The starting design is an 85-residue minibinder that lays a short strand alongside a strand of its target, the coenzyme PQQ biosynthesis protein PqqD from Pseudomonadota.

Target: MQIRSVTISPDALFQEISGEGVILDLASSSYFGLDGVGVRLWQLLQSDSNLEAACQQLINEYEVDLEQLREDILTLVGQLSEAGLVIVE

Starting design: SRPTLEEINKIGEKFFEKHPHVREEYEEILEEARKAGAEKGFWRIPIKEYEEIFREAAGDDDIDDDEFRLELIGAGLYFILQALQ

The two are predicted to dock like this:
């Protein structure tokens, strides 16, 4: 994994309601939704763009296999980046 | 400056007050789009693709394009936030 930081787009507005997340992207006039681990990943990235730190926190919160979790996070980060919601460095 | 979610939500509430005849129909369109995407855990609704339909149904000739786009975005946000609560 070559990703060190994942920075949320300044045009992305986020709200969590009842365990689901809604993202309004002002740049593309689009709504996006997240659930489960995706909501928690987004919240962690809001406070710290360090992806490895976010992964460690998620491992502590969700009793899942480390390798499976990392794959899922990378897949989601790729989807968020493709949608223009995050900047990956 | 960038508007807040609260400000955008308020704009959406006013949009449905101005256009009560189109509220229920547009809410159904947006809910079906959201449900179709939500099954995947990460979903997208591109409001811009529905802009012409909403503009034609609203029928308000006095609003400029940028203002209407913001109202349309607000209407979608207002609906989605209510549907999740």
């Amino acid at each position: 994994m070559q990703i060190r930081s994942v920075t949320i787009s300044p045009d992305a507005l986020f709200q969590e309601i009842s365990g689901e997340g809604v993202i309004l992207d002002l740049a593309s006039s689009s709504y996006f939704g997240l659930d489960g681990v995706g909501v928690r990943l987004w919240q962690l990235l809001q406070s710290d763009s360090n992806l490895e730190a976010a992964c460690q926190q998620l491992i502590n919160e969700y009793e899942v296999d480390l390798e499976q979790l990392r794959e899922d996070i990378l897949t989601l980060v790729g989807q968020l980046s493709e949608a223009g919601l995050v900047i990956v460095e | 400056s960038r508007p807040t979610l609260e400000e955008i939500n308020k704009i959406g509430e006013k949009f449905f007050e101005k256009h009560p005849h189109v509220r229920e129909e547009y809410e159904e369109i947006l809910e079906e789009a959201r449900k179709a995407g939500a099954e995947k855990g990460f979903w997208r609704i591109p409001i811009k693709e529905y802009e012409e339909i909403f503009r034609e149904a609203a029928g308000d000739d006095d609003i400029d394009d940028d203002e209407f786009r913001l109202e349309l975005i607000g209407a979608g946000l207002y609906f989605i936030l209510q549907a999740l609560q």

Binder W43 and I45 form backbone hydrogen bonds with target G33 and Y31, while binder F42 nestles among target F32, L34, L76, Q79, L80 and L85. The binder's fourth helix covers target I17, V22, L24 and Y31. All structures and binding effects here are computed, not measured.

## L77I

In the fourth helix, binder L77 hydrogen-bonds through its backbone to target Y31. How should isoleucine here affect binding?

Prediction: It is expected to weaken binding.

I77 keeps the bond and adds contacts with target L24 and Y31. Those don't explain the loss, though isoleucine's branching near the backbone may suit the helix less well.

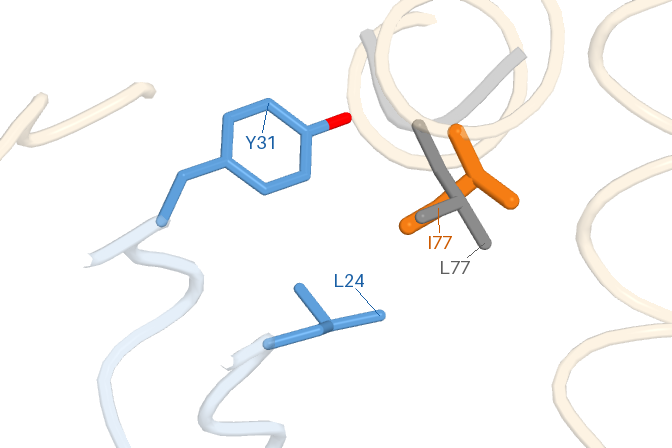
L77I beside target L24 and Y31, with the old side chain gray, the new one orange and target residues blue. The close-ups each come from a single predicted structure, whose polar contacts are dashed; the text follows the consensus of the predictions, so the two can differ.

## I73K and L81K

Along that helix, binder I73 meets target L24, S29 and Y31, and binder L81 meets target Q15 and I17. True or false: two lysines would outperform the starting design.

Prediction: False, they would roughly tie.

Both keep those partners, perhaps through lysine's long hydrocarbon stem. K73 also reaches target L26 and hydrogen-bonds to S29. Neither edit is kept.

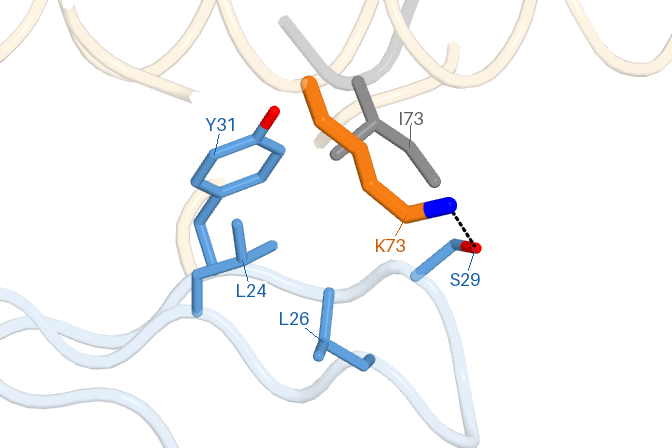
I73K with target L24, L26, S29 and Y31.

## W43F

On the binder strand, W43 lies against target Y31, F32 and G33. Is phenylalanine beneficial, detrimental or neutral?

Prediction: Detrimental.

F43 retains the backbone bond and contact with target G33 but loses the two aromatic partners. Its smaller ring probably cannot span this surface.

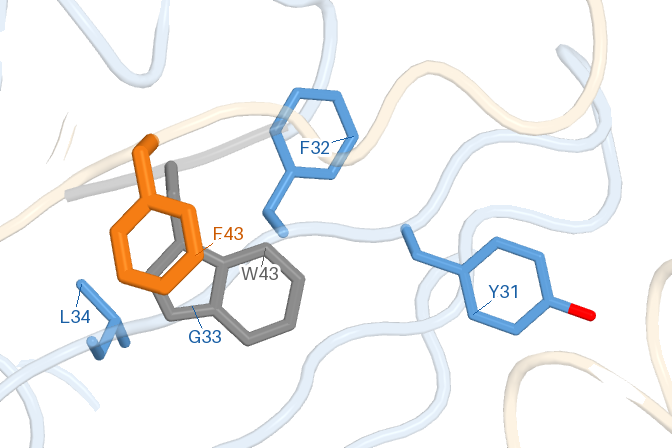
W43F with target Y31, F32, G33 and L34.

## G41N and I73T

Binder loop residue G41 shares a backbone hydrogen bond with target D35, while binder I73 rests on target L24 and S29. Are asparagine and threonine a gain or a loss?

Prediction: Seemingly a loss.

The mutant cannot be placed reliably on the target, so no contacts explain the result or single out either edit.

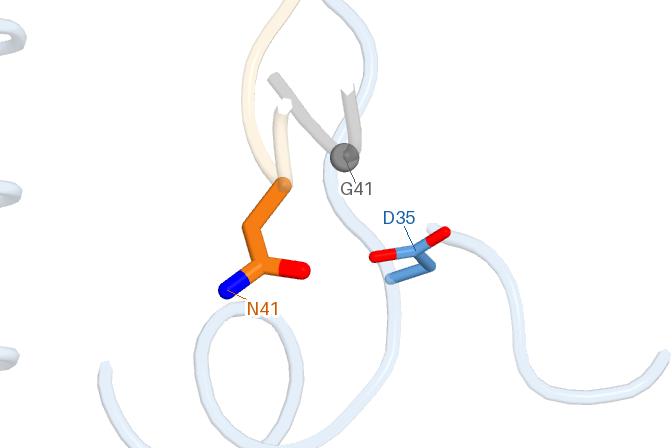
G41N with target D35.

## W43M

Flexible methionine replaces the binder tryptophan that covers target Y31, F32 and G33. What is the expected affinity change?

Prediction: A large decrease.

No dependable binding arrangement emerges. Taken with the phenylalanine mutant, this suggests that tryptophan's broad, flat ring helps seat the strand.

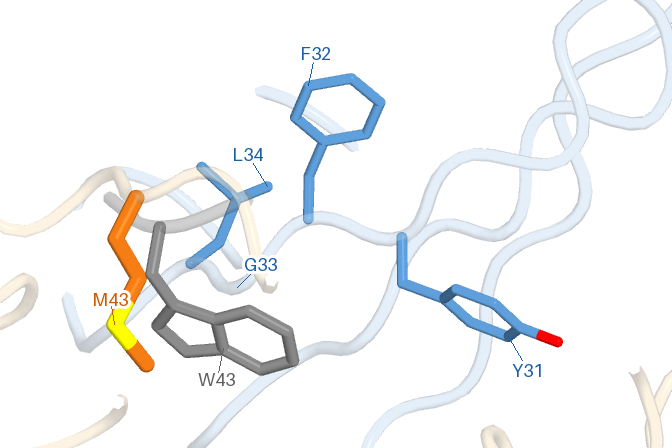
W43M with target Y31, F32, G33 and L34.

## R44F and I80W

Binder strand residue R44 hydrogen-bonds to target S30 and leans on F32. In the fourth helix, I80 touches target V22 and Y31. What should two aromatic replacements do?

Prediction: They are expected to diminish binding.

F44 keeps target F32 but loses the bond, and W80 keeps only target V22. Tryptophan may be too bulky here, though either edit could be responsible.

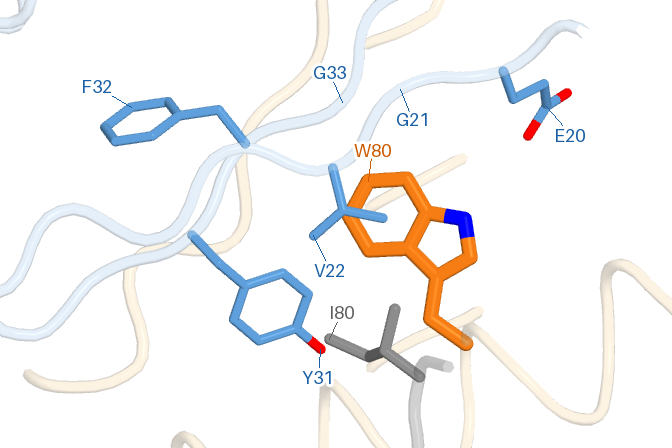
I80W with target residues including V22 and Y31.

## T4R

T4, in the binder's opening loop, has no consistent target contact. True or false: arginine would beat the best design so far.

Prediction: False, the two would be about level.

R4 reaches target L13, while binder R44 loses its bond to target S30. These changes may cancel or matter little, and the edit is dropped.

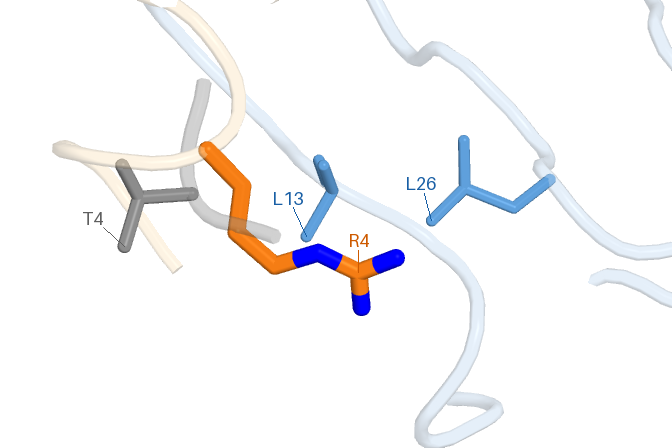
T4R with target L13 and L26.

## W43M and I45W

Binder W43 covers target Y31, F32 and G33, and binder I45 pairs with the backbone of target Y31. Is methionine at 43 with tryptophan at 45 beneficial, detrimental or neutral?

Prediction: Detrimental.

Both backbone bonds survive. M43 loses its packing, but W45 lies against target Y31 and F32. The loss is smaller than with W43M alone, so the new ring may partly replace the old.

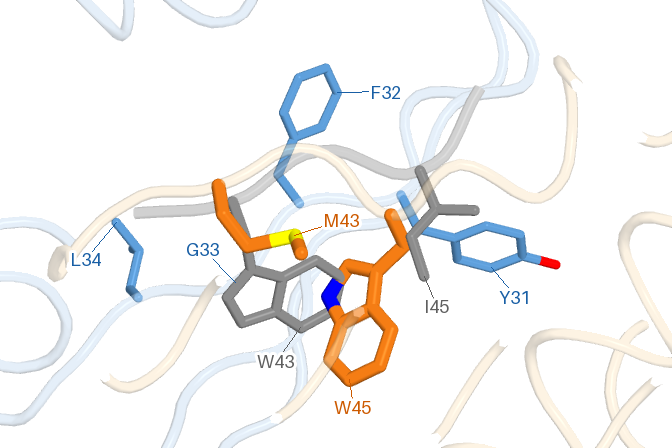
W43M and I45W with target Y31, F32, G33 and L34.

## R34Y and R69N

R34, in the binder's second helix, forms a salt bridge with target E20. R69, in its fourth, grazes target S29. Do tyrosine and asparagine bring a gain or a loss?

Prediction: Apparently a loss.

Y34 finds no lasting partner, and N69 still only skims target S29. The broken charge pair is the likelier cause, but neither edit is tested alone.

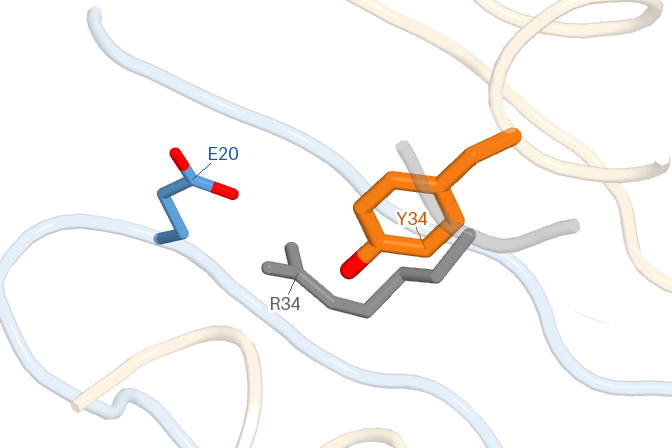
R34Y with target E20.

## L5P and I73F

L5, in the binder's first helix, touches target L13 and F14, while binder I73 sits on target L24 and S29. How should proline and phenylalanine change affinity?

Prediction: A decrease.

P5 makes only glancing contact. F73 leaves target L24 and spreads over L26, S29, S30 and Y31. Proline may disturb its helix, though the shifted packing could also contribute.

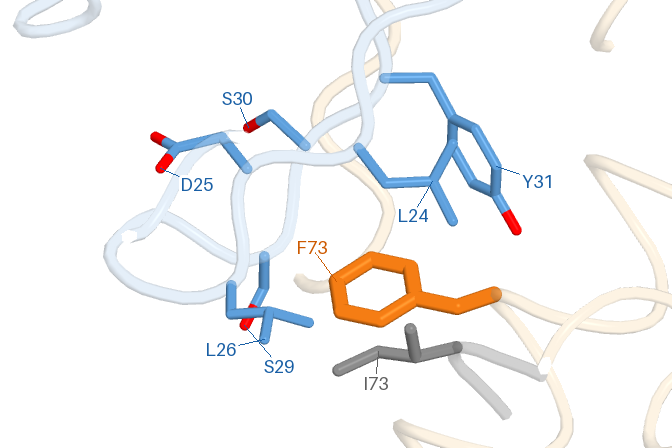
I73F with target residues including L24, L26, S29 and Y31.

## G41S

Just before the binder strand, G41 bonds to the backbone of target D35. What effect should serine have?

Prediction: Essentially no effect on binding is expected.

S41 preserves the bond, suggesting there is room for a small side chain. The edit is not kept.

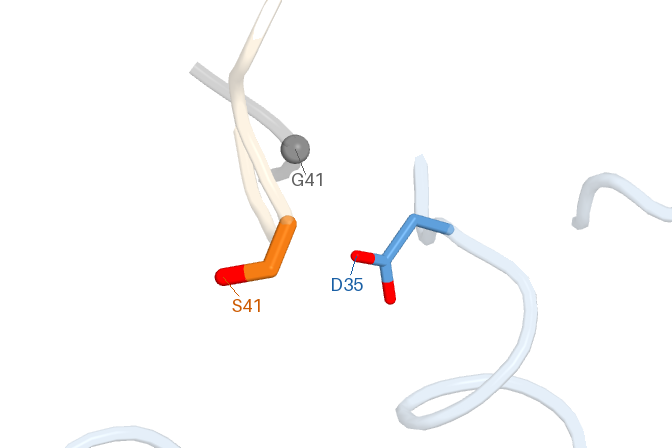
G41S with target D35.

## R44W and I73V

Binder R44 engages target S30 and F32, and binder I73 meets target L24, S29 and Y31. True or false: tryptophan and valine would improve on the best design so far.

Prediction: False, they would underperform.

W44 touches target F32 and A83 but gives up the S30 bond, and binder F42 loses target L85. V73 keeps its partners. The large ring may disturb the strand, although its effect isn't isolated.

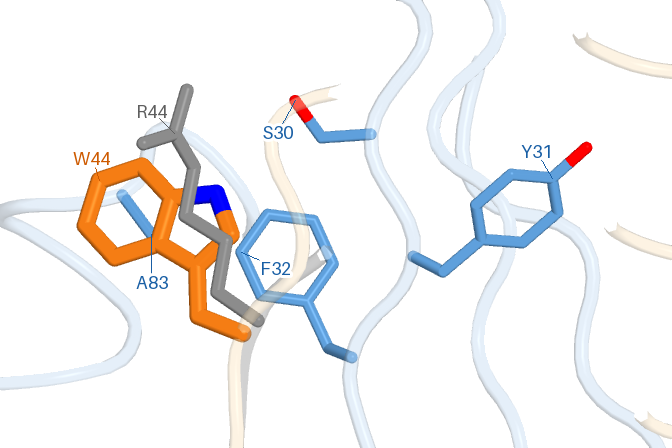
R44W with target S30, Y31, F32 and A83.

## Q85I

At the binder's C-terminus, Q85 rests against target I17. Is isoleucine beneficial, detrimental or neutral?

Prediction: Detrimental.

I85 holds no stable contact. Glutamine's longer reach and tolerance of water may better suit this chain end.

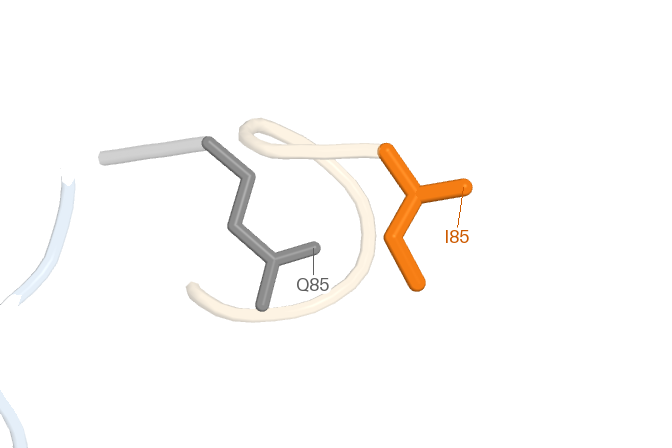
Q85I, with the old binder overlaid on the new pose and no target residue near enough to draw.

## G74A

G74, in the binder's fourth helix, brushes target Y31. Is alanine a gain or a loss?

Prediction: Seemingly a wash.

Alanine generally favors helices, but its methyl group still hardly reaches target Y31. The starting design remains the best design so far.

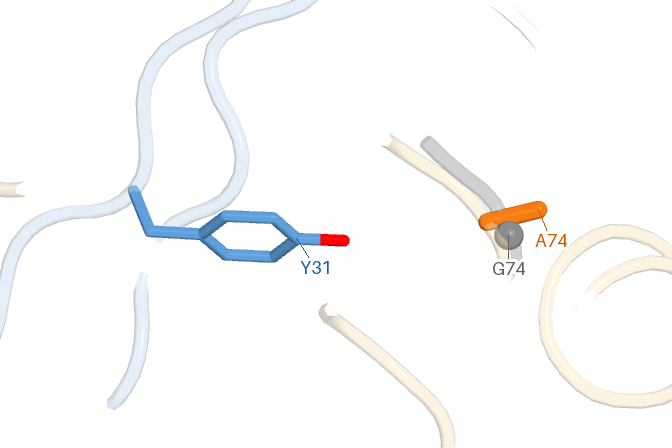
G74A with target Y31.

## R44Q and F54L

Binder R44 bonds to target S30 and lies against F32. F54, in the binder's third helix, has no regular target contact. What affinity change is expected from glutamine and leucine?

Prediction: A large increase.

Q44 keeps only target F32, and L54 stays off the interface, so contacts don't explain the gain. Removing a charge or repacking the binder might help. Both edits are carried forward.

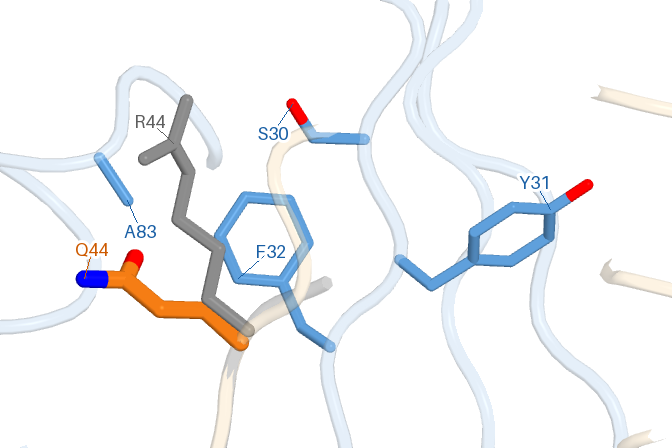
R44Q with target S30, Y31, F32 and A83.

## G76Y

G76, in the binder's fourth helix, lightly touches target Y31. How should tyrosine affect binding relative to the new best design so far?

Prediction: It is expected to reduce binding.

Y76 does settle against target Y31, so the added contact fails to pay off. Fitting a ring into glycine's space may strain the surroundings.

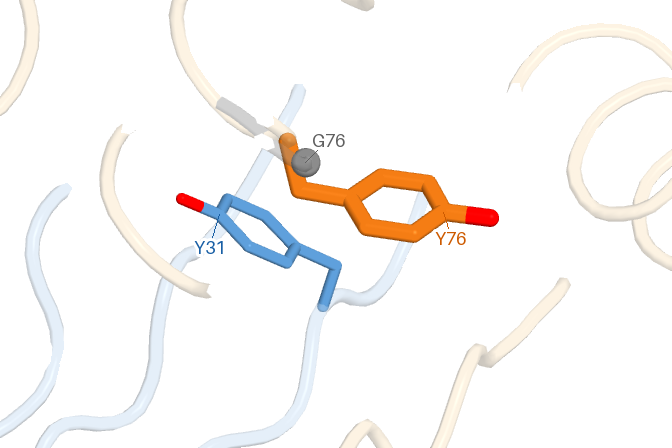
G76Y with target Y31.

## D65E

Binder D65, also in the fourth helix, has no persistent target partner. True or false: glutamate would outperform the best design so far.

Prediction: True, by a wide margin.

E65 has no such partner either. Elsewhere, binder Q44 gains a hydrogen bond to target S30 and binder I45 gains packing against target Y31, while binder I73 and L77 lose some packing. The effect is probably indirect, with the longer acid adjusting how the binder sits. The edit is kept.

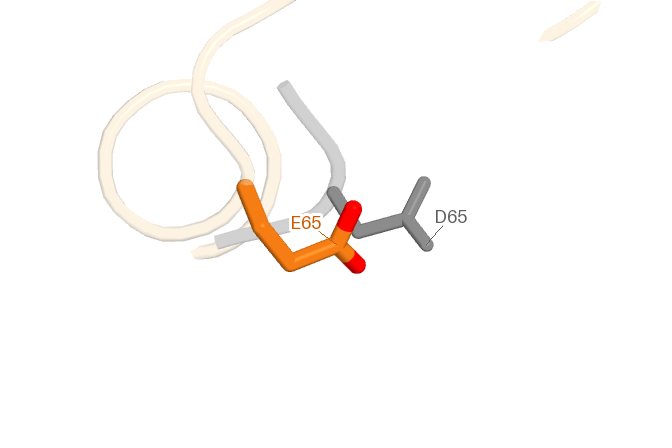
D65E, with the old binder overlaid on the new pose and no target residue near enough to draw.

## Q44P and L84F

Binder Q44 now engages target S30 and F32. L84, ending the fourth helix, touches target I17 and E20 and bonds through its backbone to S18. Are proline and phenylalanine beneficial, detrimental or neutral?

Prediction: Strongly detrimental.

P44 keeps only target F32. F84 adds target V22 but loses the S18 bond, and binder R34's salt bridge disappears. Proline may distort the strand, or phenylalanine may crowd target E20.

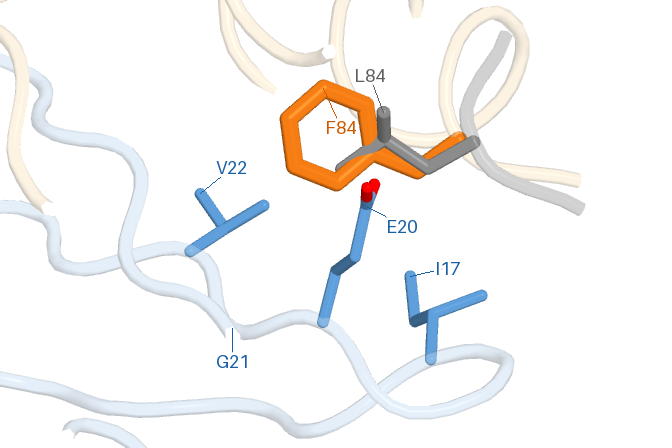
L84F with target I17, E20, G21 and V22.

## What PqqD wants from a binder

The best design overall carries R44Q, F54L and D65E, and is predicted to bind far better than the start.

Final design: SRPTLEEINKIGEKFFEKHPHVREEYEEILEEARKAGAEKGFWQIPIKEYEEILREAAGDDDIDEDEFRLELIGAGLYFILQALQ

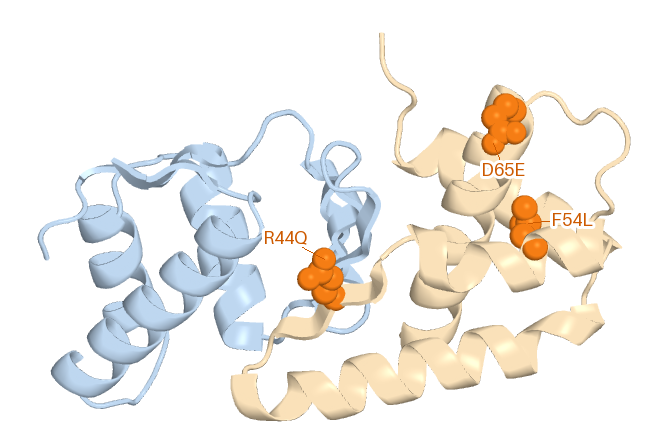
The final complex, with the target pale blue, the binder pale orange and the R44Q, F54L and D65E side chains as orange spheres.

The predictions favor a binder whose backbone at positions 41, 43, 45 and 47 pairs with target D35, G33, Y31 and S29. Binder F42 fills a largely hydrophobic patch, and position 43 prefers tryptophan to phenylalanine or methionine. Alongside, aliphatic side chains at binder 73, 80, 81 and 84 cover target L24, Y31, V22 and I17, although lysines at 73 and 81 are tolerated together. At the edges, the favored design retains R34 opposite target E20 and Q85 against target I17.

The predicted gains come from modest substitutions, partly outside the interface: glutamine at 44 together with leucine at 54, and glutamate at 65. Extra contact alone is a poor guide, since isoleucine at 77 and tyrosine at 76 both add some and fare worse. The predictions also lean against aromatics at binder 44, 73, 80 and 84 and proline at 5 and 44, though each was tried only alongside another edit.